The target is a bacterial dienelactone hydrolase family protein.

Target sequence: MAKTQCPMPNSALPNSQFGFCLGGKMAYLMAARSDADCNVSYYGVTIENNLDESDNIQKPLLMHIAEQDQFVSPEVQEQIKNALSSNPAIAIHSYPGVNHAFARIGGEPYVADAAELANNRTIEFFQAYL

Starting minibinder sequence: QSLNDLKLEPDKTYTLDGYTLKVKRIEFDGGTLYRVTFIKPNGEVKRNFIMDSLEDLYYSADDLFDRLKKMR

Structure prediction before any mutation:
């Protein structure tokens, strides 16, 4: 199978990375493979396929997980939380009652209270680590 | 001028509030992503936004973008 590695060179990496959906998976992988100062993942998909890289994450990573995510089963969410809970660089917040893309303003899954909470947590996270 | 006024397209470069914005299409994990890179006036890369659709930047990050512009 193809070796699906992010091609970003370390010397060109930003102060921070911020990704949604599949981009949320990319933010997780860049936290494991790069020296960006901090990284944020919103409702990343297929992260469970790369949990073996979690020990490489040394820079802060913030993850927002939608508890009713149609693409990420409750069992997979538990697998992710269990695998990442021992890493002090990783902060995970789960959001009850919301689906994938709950922070997309104007989208069908949008839930204003949860989106505002996730976004405020993201701002506080950047304030702490940038 | 706001982020929404730019009508972002893949593989294009823009200027917004002194930042250079570069939009890059990325093939990853069997799907297509878009990376929008914000570059400071001094040439340093500030932040990447990575999403499945460029419209997500307008709807998910627009409020965040305004709040994040003042951060390092």
């Amino acid at each position: 199978m193809a070796k699906t590695q992010c091609p970003m060179p370390n010397s060109a990496l930003p102060n921070s990375q911020f990704g949604f959906c599949l981009g949320g998976k990319m933010a997780y992988l860049m936290a494991a493979r790069s020296d960006a100062d901090c990284n944020v993942s919103y409702y990343g998909v297929t992260i469970e396929n790369n949990l073996d890289e979690s020990d490489n994450i040394q820079k802060p990573l913030l993850m927002h997980i939608a508890e009713q995510d149609q693409f990420v089963s409750p069992e997979v969410q538990e697998q992710i939380k269990n695998a990442l809970s021992s890493n002090p660089a990783i902060a995970i917040h789960s959001y009850p009652g919301v689906n994938h893309a709950f922070a997309r303003i104007g989208g069908e899954p949008y839930v204003a209270d949860a989106a505002e909470l996730a976004n405020n947590r993201t701002i506080e996270f950047f304030q702490a680590y940038l | 001028q706001s982020l929404n006024d730019l009508k972002l397209e893949p593989d294009k470069t823009y200027t917004l509030d002194g930042y250079t914005l570069k939009v890059k299409r990325i093939e990853f994990d069997g799907g297509t992503l878009y990376r929008v890179t914000f570059i400071k006036p001094n040439g340093e890369v500030k932040r990447n936004f990575i999403m499945d659709s460029l419209e997500d930047l307008y709807y998910s990050a627009d409020d965040l973008f305004d709040r994040l512009k003042k951060m390092r």

No binding was measured; every structure and outcome here comes from computational prediction.

Q: The binder's loop residue Asp52 only grazes the target stretch from Phe20 to Gly23. After D52F, how well is the binder predicted to bind?

A: Probably less well than the starting design, which remains the reference, the best design so far. Phe52 packs against target Gln17, Gly23, Met26, Ala27 and Met30, but the binder shifts, and its Phe28 leaves target Leu22, Lys25 and Met26. Making room for the ring seems to cost an established hydrophobic patch.

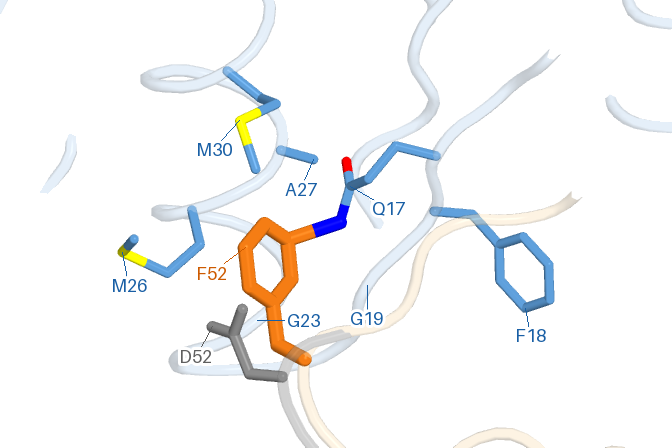
D52F near target Gln17, Gly23, Met26, Ala27 and Met30, with the old binder laid onto the new pose; the old side chain is gray, the new one orange and target residues blue. In every panel, a dashed line is a polar contact in that particular model; the text follows the consensus of the predictions, so the two can differ.

Q: Arg67, on the binder's helix, hydrogen-bonds to target Asn120 and rests on Ile123. Does R67I hurt predicted binding?

A: Yes, it does. Ile67 still touches Ile123 but cannot form the hydrogen bond, and binder Leu68 loses target Ile123 and Phe126. Arginine may suit this spot because it offers both a hydrocarbon stem and a polar tip.

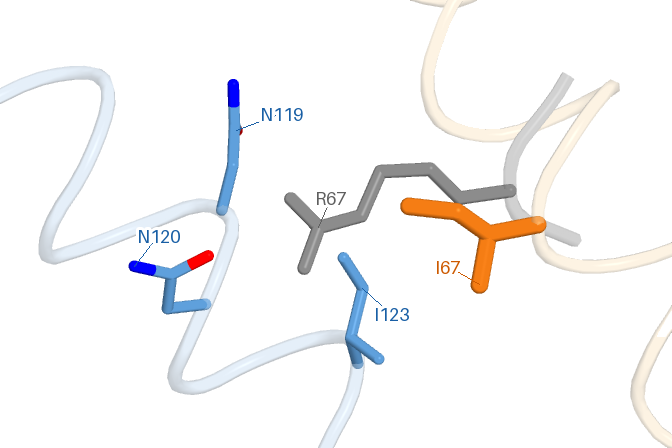
R67I beside target Asn119, Asn120 and Ile123.

Q: Binder Asp29, in a loop, forms a salt bridge with target Lys25, while Lys46, on a strand, makes backbone hydrogen bonds with target Asn15 and Ser16. Is the D29L, K46R variant expected to bind better or worse than the reference?

A: Neither; it comes out about the same and is not kept. Leu29 packs against Lys25, and the Arg46 backbone bonds to Pro14 and Ser16. The salt bridge appears dispensable in this pairing, though the two mutations could offset each other.

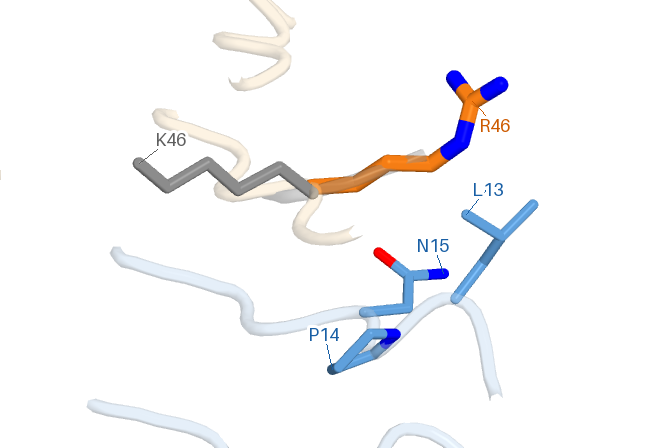
K46R beside target Leu13, Pro14 and Asn15.

Q: The binder's strand residue Lys22 has no steady target contact, and Met71, near its C-terminus, lies on target Phe126 and Gln127. If we make K22S and M71I, do we lose predicted affinity?

A: No, we gain it, and this variant becomes the reference. Ser22 stays off the target, while Ile71 keeps both partners and adds Leu130. A branched hydrophobic side chain may fit the end of this target helix more snugly, but a contribution from K22S cannot be excluded.

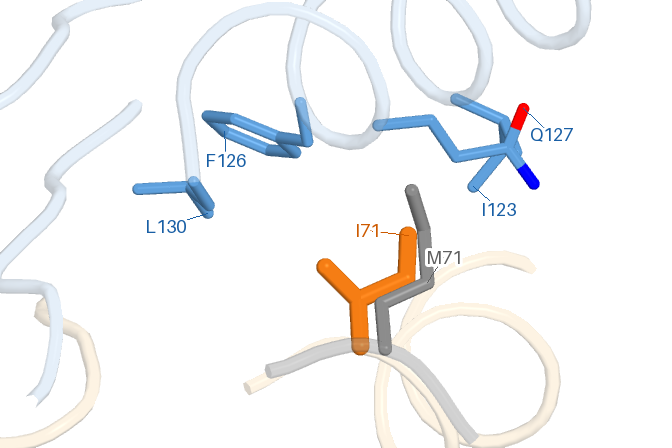
M71I beside target Ile123, Phe126, Gln127 and Leu130.

Q: Binder Gly31, on a strand, just brushes target Leu22, and Asp63, on the helix, has no lasting contact. Do G31M and D63T impair modelled binding?

A: Yes, it is impaired. Met31 packs on Leu22, and Thr63 makes no steady contact. Meanwhile binder Phe28 loses Leu22 and binder Leu33 loses target Gly23, so the methionine may be displacing its neighbours. Its effect cannot be separated from that of D63T.

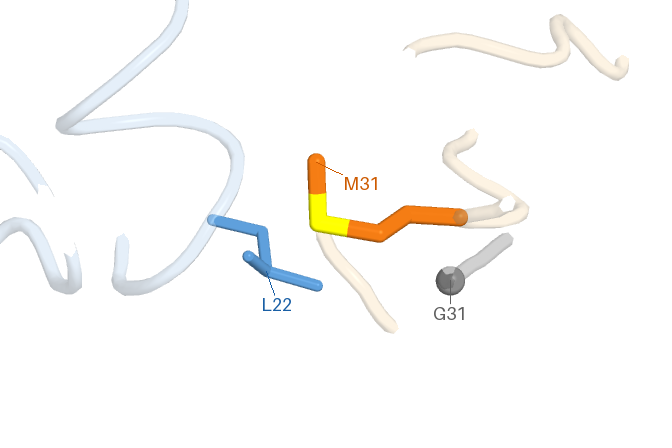
G31M beside target Leu22.

Q: Leu64, on the binder's helix, packs against target Phe18, Asn119 and Ile123. What would you expect L64Y to do to binding strength, if anything?

A: Probably weaken it. Tyr64 gains a hydrogen bond to target Tyr42 but leaves Phe18, and binder Tyr59 loses its packing on target Arg104 and its backbone bond to Ile105. The longer ring may nudge the helix out of place, outweighing the new bond.

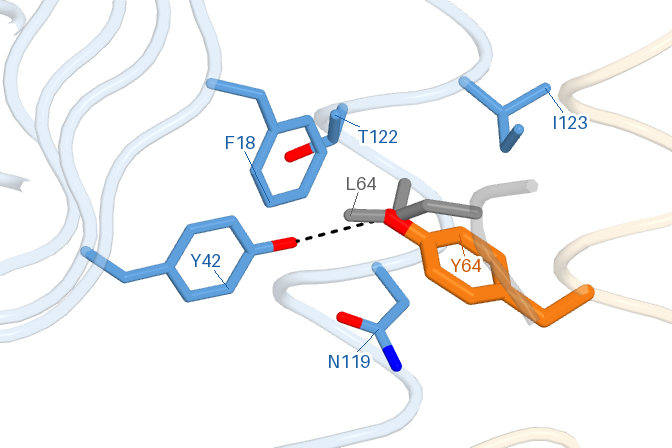
L64Y among target Phe18, Tyr42, Asn119, Thr122 and Ile123, with the old binder laid onto the new pose.

Q: One helical turn along, binder Leu68 sits against target Phe18, Ile123 and Phe126. After L68Y, how well is the binder expected to bind?

A: Probably less well than before. Tyr68 keeps those partners and adds Thr122, yet binder Tyr59 lets go of target Arg104 and Ile105, and binder Ser60 of target Phe20. Extra bulk here seems to loosen contacts farther up the helix.

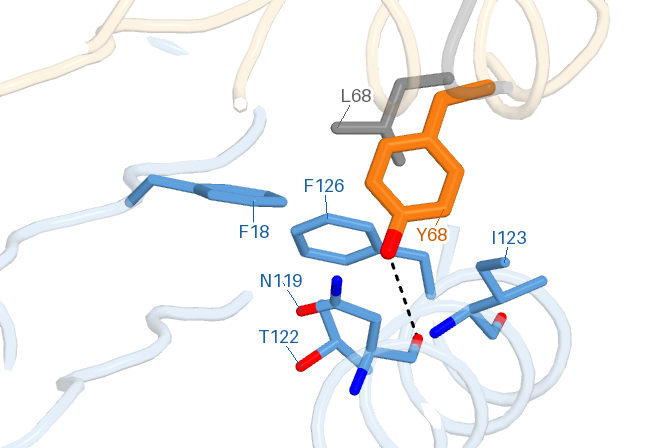
L68Y among target Phe18, Asn119, Thr122, Ile123 and Phe126.

Q: In the binder's loops, Glu44 has no steady target contact, and Asp52 skims target Phe20 to Gly23. Do E44L and D52Y hurt predicted binding?

A: Yes, severely. Leu44 reaches target Leu13 and Tyr52 reaches Cys21, while binder Arg47 loses its hydrogen bond to target Ser16 and binder Ile71 loses Leu130. These changes hardly explain so large a drop. Taken with D52F, the result suggests that position 52 accommodates rings poorly, though E44L may share the blame.

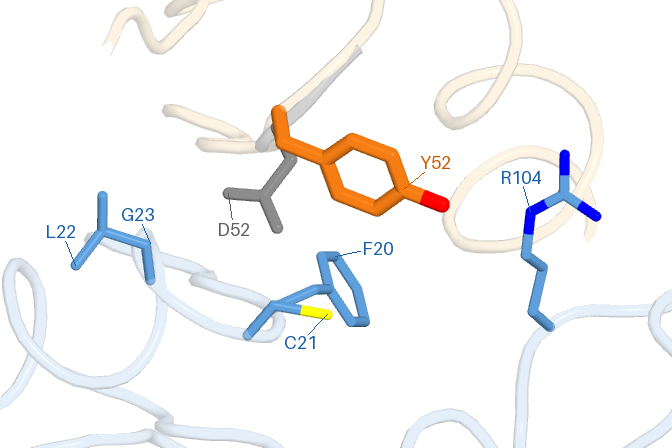
D52Y near target Phe20, Cys21, Leu22, Gly23 and Arg104.

Q: Binder Arg67 contacts target Asn120 and Ile123, and its neighbour Leu68 contacts Phe18, Ile123 and Phe126. Should the R67Y, L68F variant bind better or worse than the reference?

A: Far worse, by prediction. Tyr67 stays on Ile123 and trades the Asn120 hydrogen bond for one to Gln127, while Phe68 has no steady target contact at all. Losing leucine's hydrophobic packing is a plausible cause, although each position has also fared worse when mutated alone.

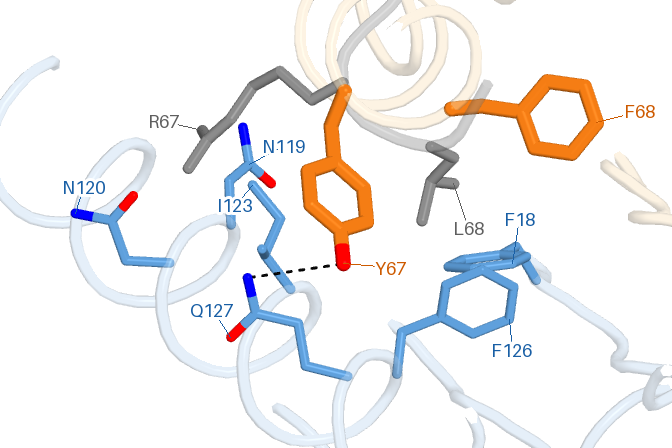
R67Y and L68F near target Phe18, Asn120, Ile123, Phe126 and Gln127.

Q: Ser60, on the binder's helix, touches target Phe20. If we make S60Q, do we lose computed affinity?

A: No, it stays about the same, and the reference is unchanged. Gln60 keeps Phe20, packs on target Arg104 and hydrogen-bonds to Tyr43. A flexible polar side chain apparently fits, but its new contacts may only repay the cost of ordering it and shedding water.

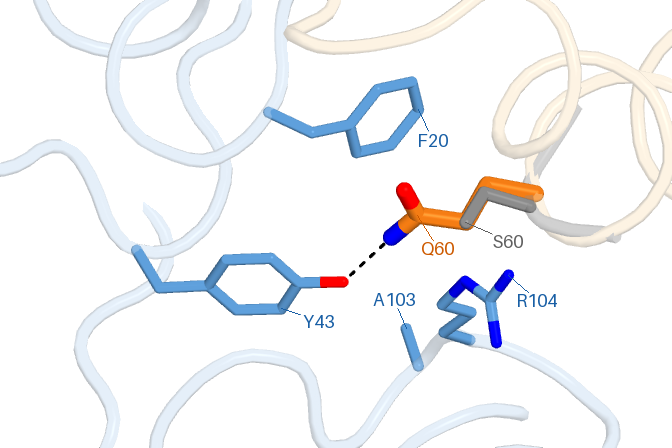
S60Q beside target Phe20, Tyr43, Ala103 and Arg104.

Q: Binder Phe49, on a strand, packs on target Phe18, as does Leu64, which also meets Asn119 and Ile123. Do F49Y and L64A impair predicted binding?

A: Yes, they do. Tyr49 still lies on Phe18, but Ala64 retains only a faint contact with Ile123, and binder Arg47 comes away from Phe18. Alanine probably leaves the hydrophobic site underfilled, though the added hydroxyl at 49 may matter too.

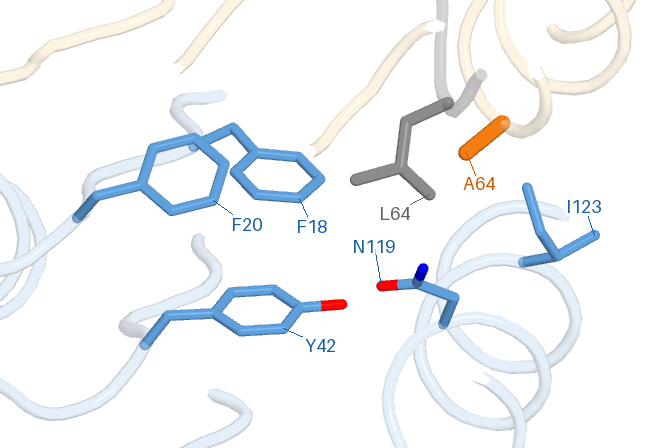
L64A near target Phe18, Phe20, Tyr42, Asn119 and Ile123.

Q: Binder Leu68 nestles among target Phe18, Ile123 and Phe126. What would you expect L68E to do to the strength of binding?

A: Probably weaken it. Glu68 loses Phe18 and scarcely reaches the other two. These nonpolar side chains offer a carboxylate nothing to pair with, so the site seems to need hydrophobic character as well as a suitable size.

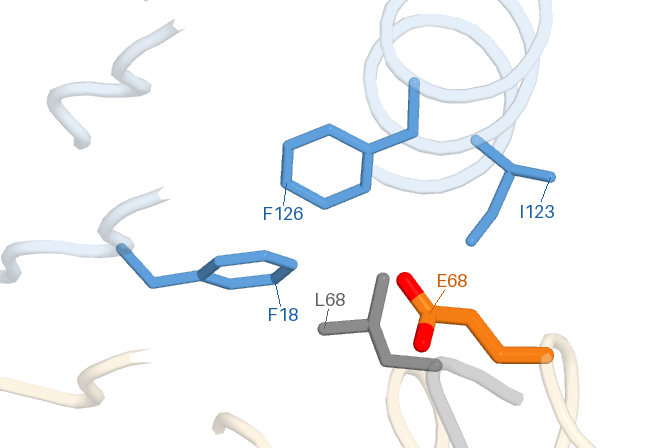
L68E beside target Phe18, Ile123 and Phe126.

Q: On the binder's helix, Tyr59 packs on target Arg104 and makes a backbone hydrogen bond with Ile105, while Ser60 touches Phe20. After Y59R and S60W, how well does the binder bind in the prediction?

A: Probably less well than before. Arg59 packs and hydrogen-bonds at Ile105 but leaves Arg104, and Trp60 spreads over target Phe18, Phe20 and Tyr42. Binder Leu64 loses target Asn119, and binder Ile71 loses Leu130. Crowding by tryptophan or repulsion between the arginines could be responsible.

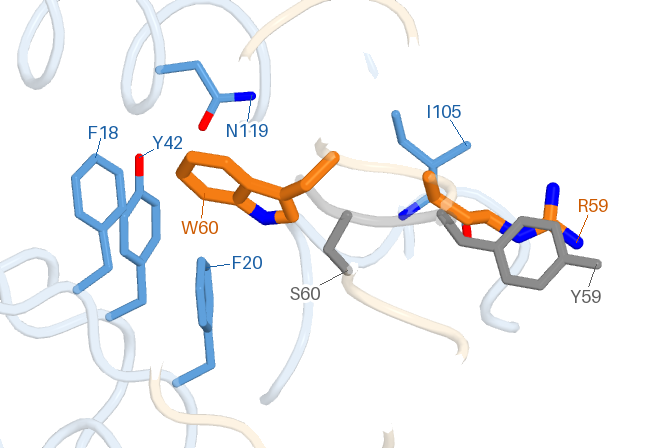
S60W and Y59R near target Phe18, Phe20, Tyr42, Ile105 and Asn119, with the old binder laid onto the new pose.

Q: Arg47, on the binder strand that pairs with the target, hydrogen-bonds to target Ser16 and packs on Phe18. Does R47M hurt predicted binding?

A: No, it helps, and this variant becomes the reference. Met47 keeps Phe18 and gives up the hydrogen bond. Nearby, binder Asn48 gains a bond to the Ser16 backbone as binder Lys46 loses one. Methionine likely preserves the useful packing without placing a charge beside a hydrophobic surface.

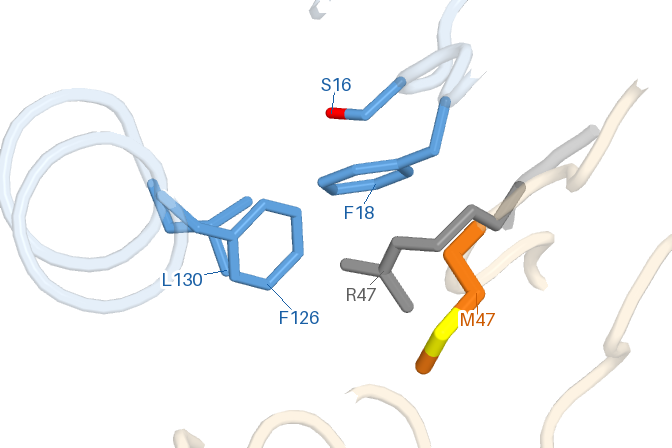
R47M near target Ser16, Phe18, Phe126 and Leu130.

Q: The binder's strand residue Arg35 lightly touches target Gln17, and Val45, in a loop, packs on Asn15. Is the R35S, V45P variant predicted to bind better or worse than the reference?

A: Better, and both mutations carry forward. Pro45 packs on target Pro14 and makes a backbone hydrogen bond to Asn15, while Ser35 grazes Met8. Binder Ile26, Phe28 and Lys46 pick up target Met8, Pro7 and Phe126, respectively. Proline may stiffen the entry to the pairing strand, and serine may make room for the target's N-terminal loop; neither is tested alone.

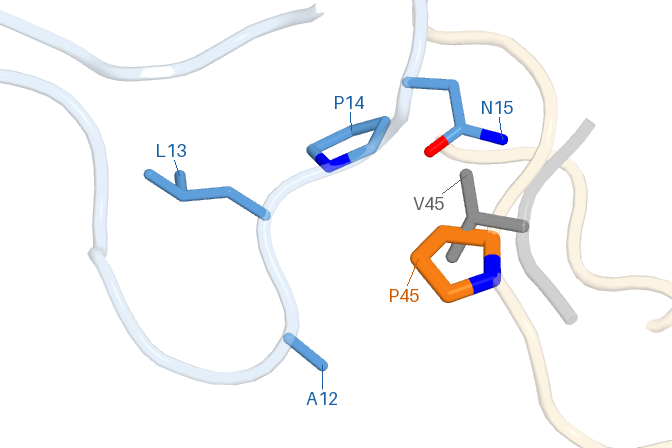
V45P beside target Ala12, Leu13, Pro14 and Asn15.

Q: Binder Leu33, on a strand, covers target Leu22, Gly23 and Met26, and Ile71 contacts Phe126, Gln127 and Leu130. If we make L33Y and I71M, do we lose predicted affinity?

A: Yes, it falls sharply. Tyr33 loses Gly23, and Met71 loses Leu130. Binder Phe28 also leaves target Leu22 and Lys25, and the salt bridge from binder Asp29 breaks. Tyrosine may be too bulky against this target helix, while the return to methionine may undo an earlier gain.

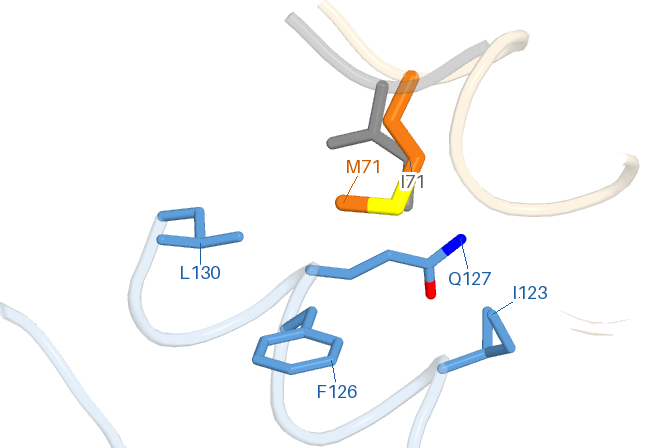
I71M beside target Ile123, Phe126, Gln127 and Leu130.

Q: Asp56, on the binder's helix, forms a salt bridge with target Arg104, and Leu64 now packs on Tyr42, Asn119, Thr122 and Ile123. Do D56E and L64A impair modelled binding?

A: Yes, greatly. Glu56 preserves the salt bridge, whereas Ala64 loses all of leucine's partners and touches only Phe18. As in the earlier variant containing L64A, an underfilled site is the likelier explanation, though D56E may contribute.

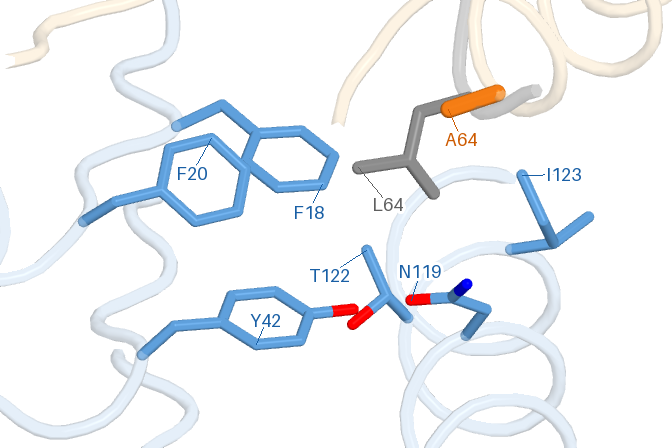
L64A near target Phe18, Tyr42, Asn119, Thr122 and Ile123.

Q: Binder Asp63 only brushes target Asn119, while Leu64 lies against Tyr42, Asn119, Thr122 and Ile123. What would you expect D63V and L64F to do to binding strength?

A: Probably weaken it a great deal. Val63 has no steady contact, and Phe64 swaps Tyr42 for Phe18. Binder Leu68 loses Phe18, and binder Tyr59 loses its backbone bond to target Ile105. That echoes L64Y and suggests a ring disturbs the helix's seating, although valine, a poor helix former, could add to the damage.

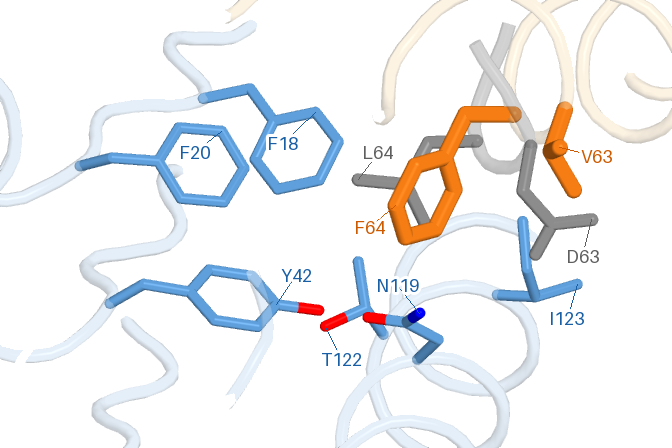
L64F and D63V near target Phe18, Tyr42, Asn119, Thr122 and Ile123.

Q: Which design comes out best overall?

A: The one carrying K22S, R35S, V45P, R47M and M71I. It is predicted to bind far better than the starting design, with a confidently modelled interface.

Final sequence: QSLNDLKLEPDKTYTLDGYTLSVKRIEFDGGTLYSVTFIKPNGEPKMNFIMDSLEDLYYSADDLFDRLKKIR

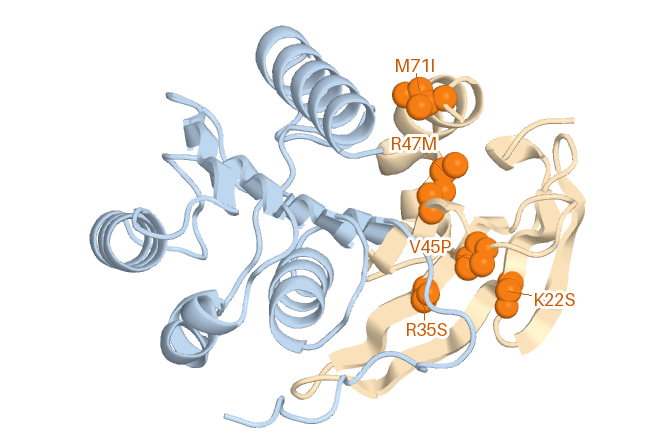
The whole final complex, with the target pale blue, the binder pale orange and side chains that differ from the start as orange spheres.

Q: What does this target want from a binder?

A: The predictions favor a strand whose backbone pairs with target Ser16, Phe18 and Phe20, here through binder Asn48 and Ile50, with hydrophobic packing on either side. Uncharged Met47 joins Phe49 on target Phe18, and Pro45, introduced together with the small Ser35, meets target Pro14.

On one side, binder Phe28 and Leu33 cover target Leu22 and Met26. On the other, the predictions favor leucines at 64 and 68 against the target helix bearing Ile123 and Phe126, with Ile71 reaching Leu130. Around the edge, binder Arg67 bonds to target Asn120, and Asp56 and Tyr59 hold the Arg104–Ile105 loop. Position 60 accepts serine or glutamine.

The predictions disfavor rings at 52, 64 and 68, a charge at 68, and losing arginine at 67. Paired mutations also argue, less directly, against alanine at 64 and added bulk at 31, 33 or 60. Larger side chains often gain contacts of their own while costing their neighbours theirs, so the fit of the whole interface appears to matter most.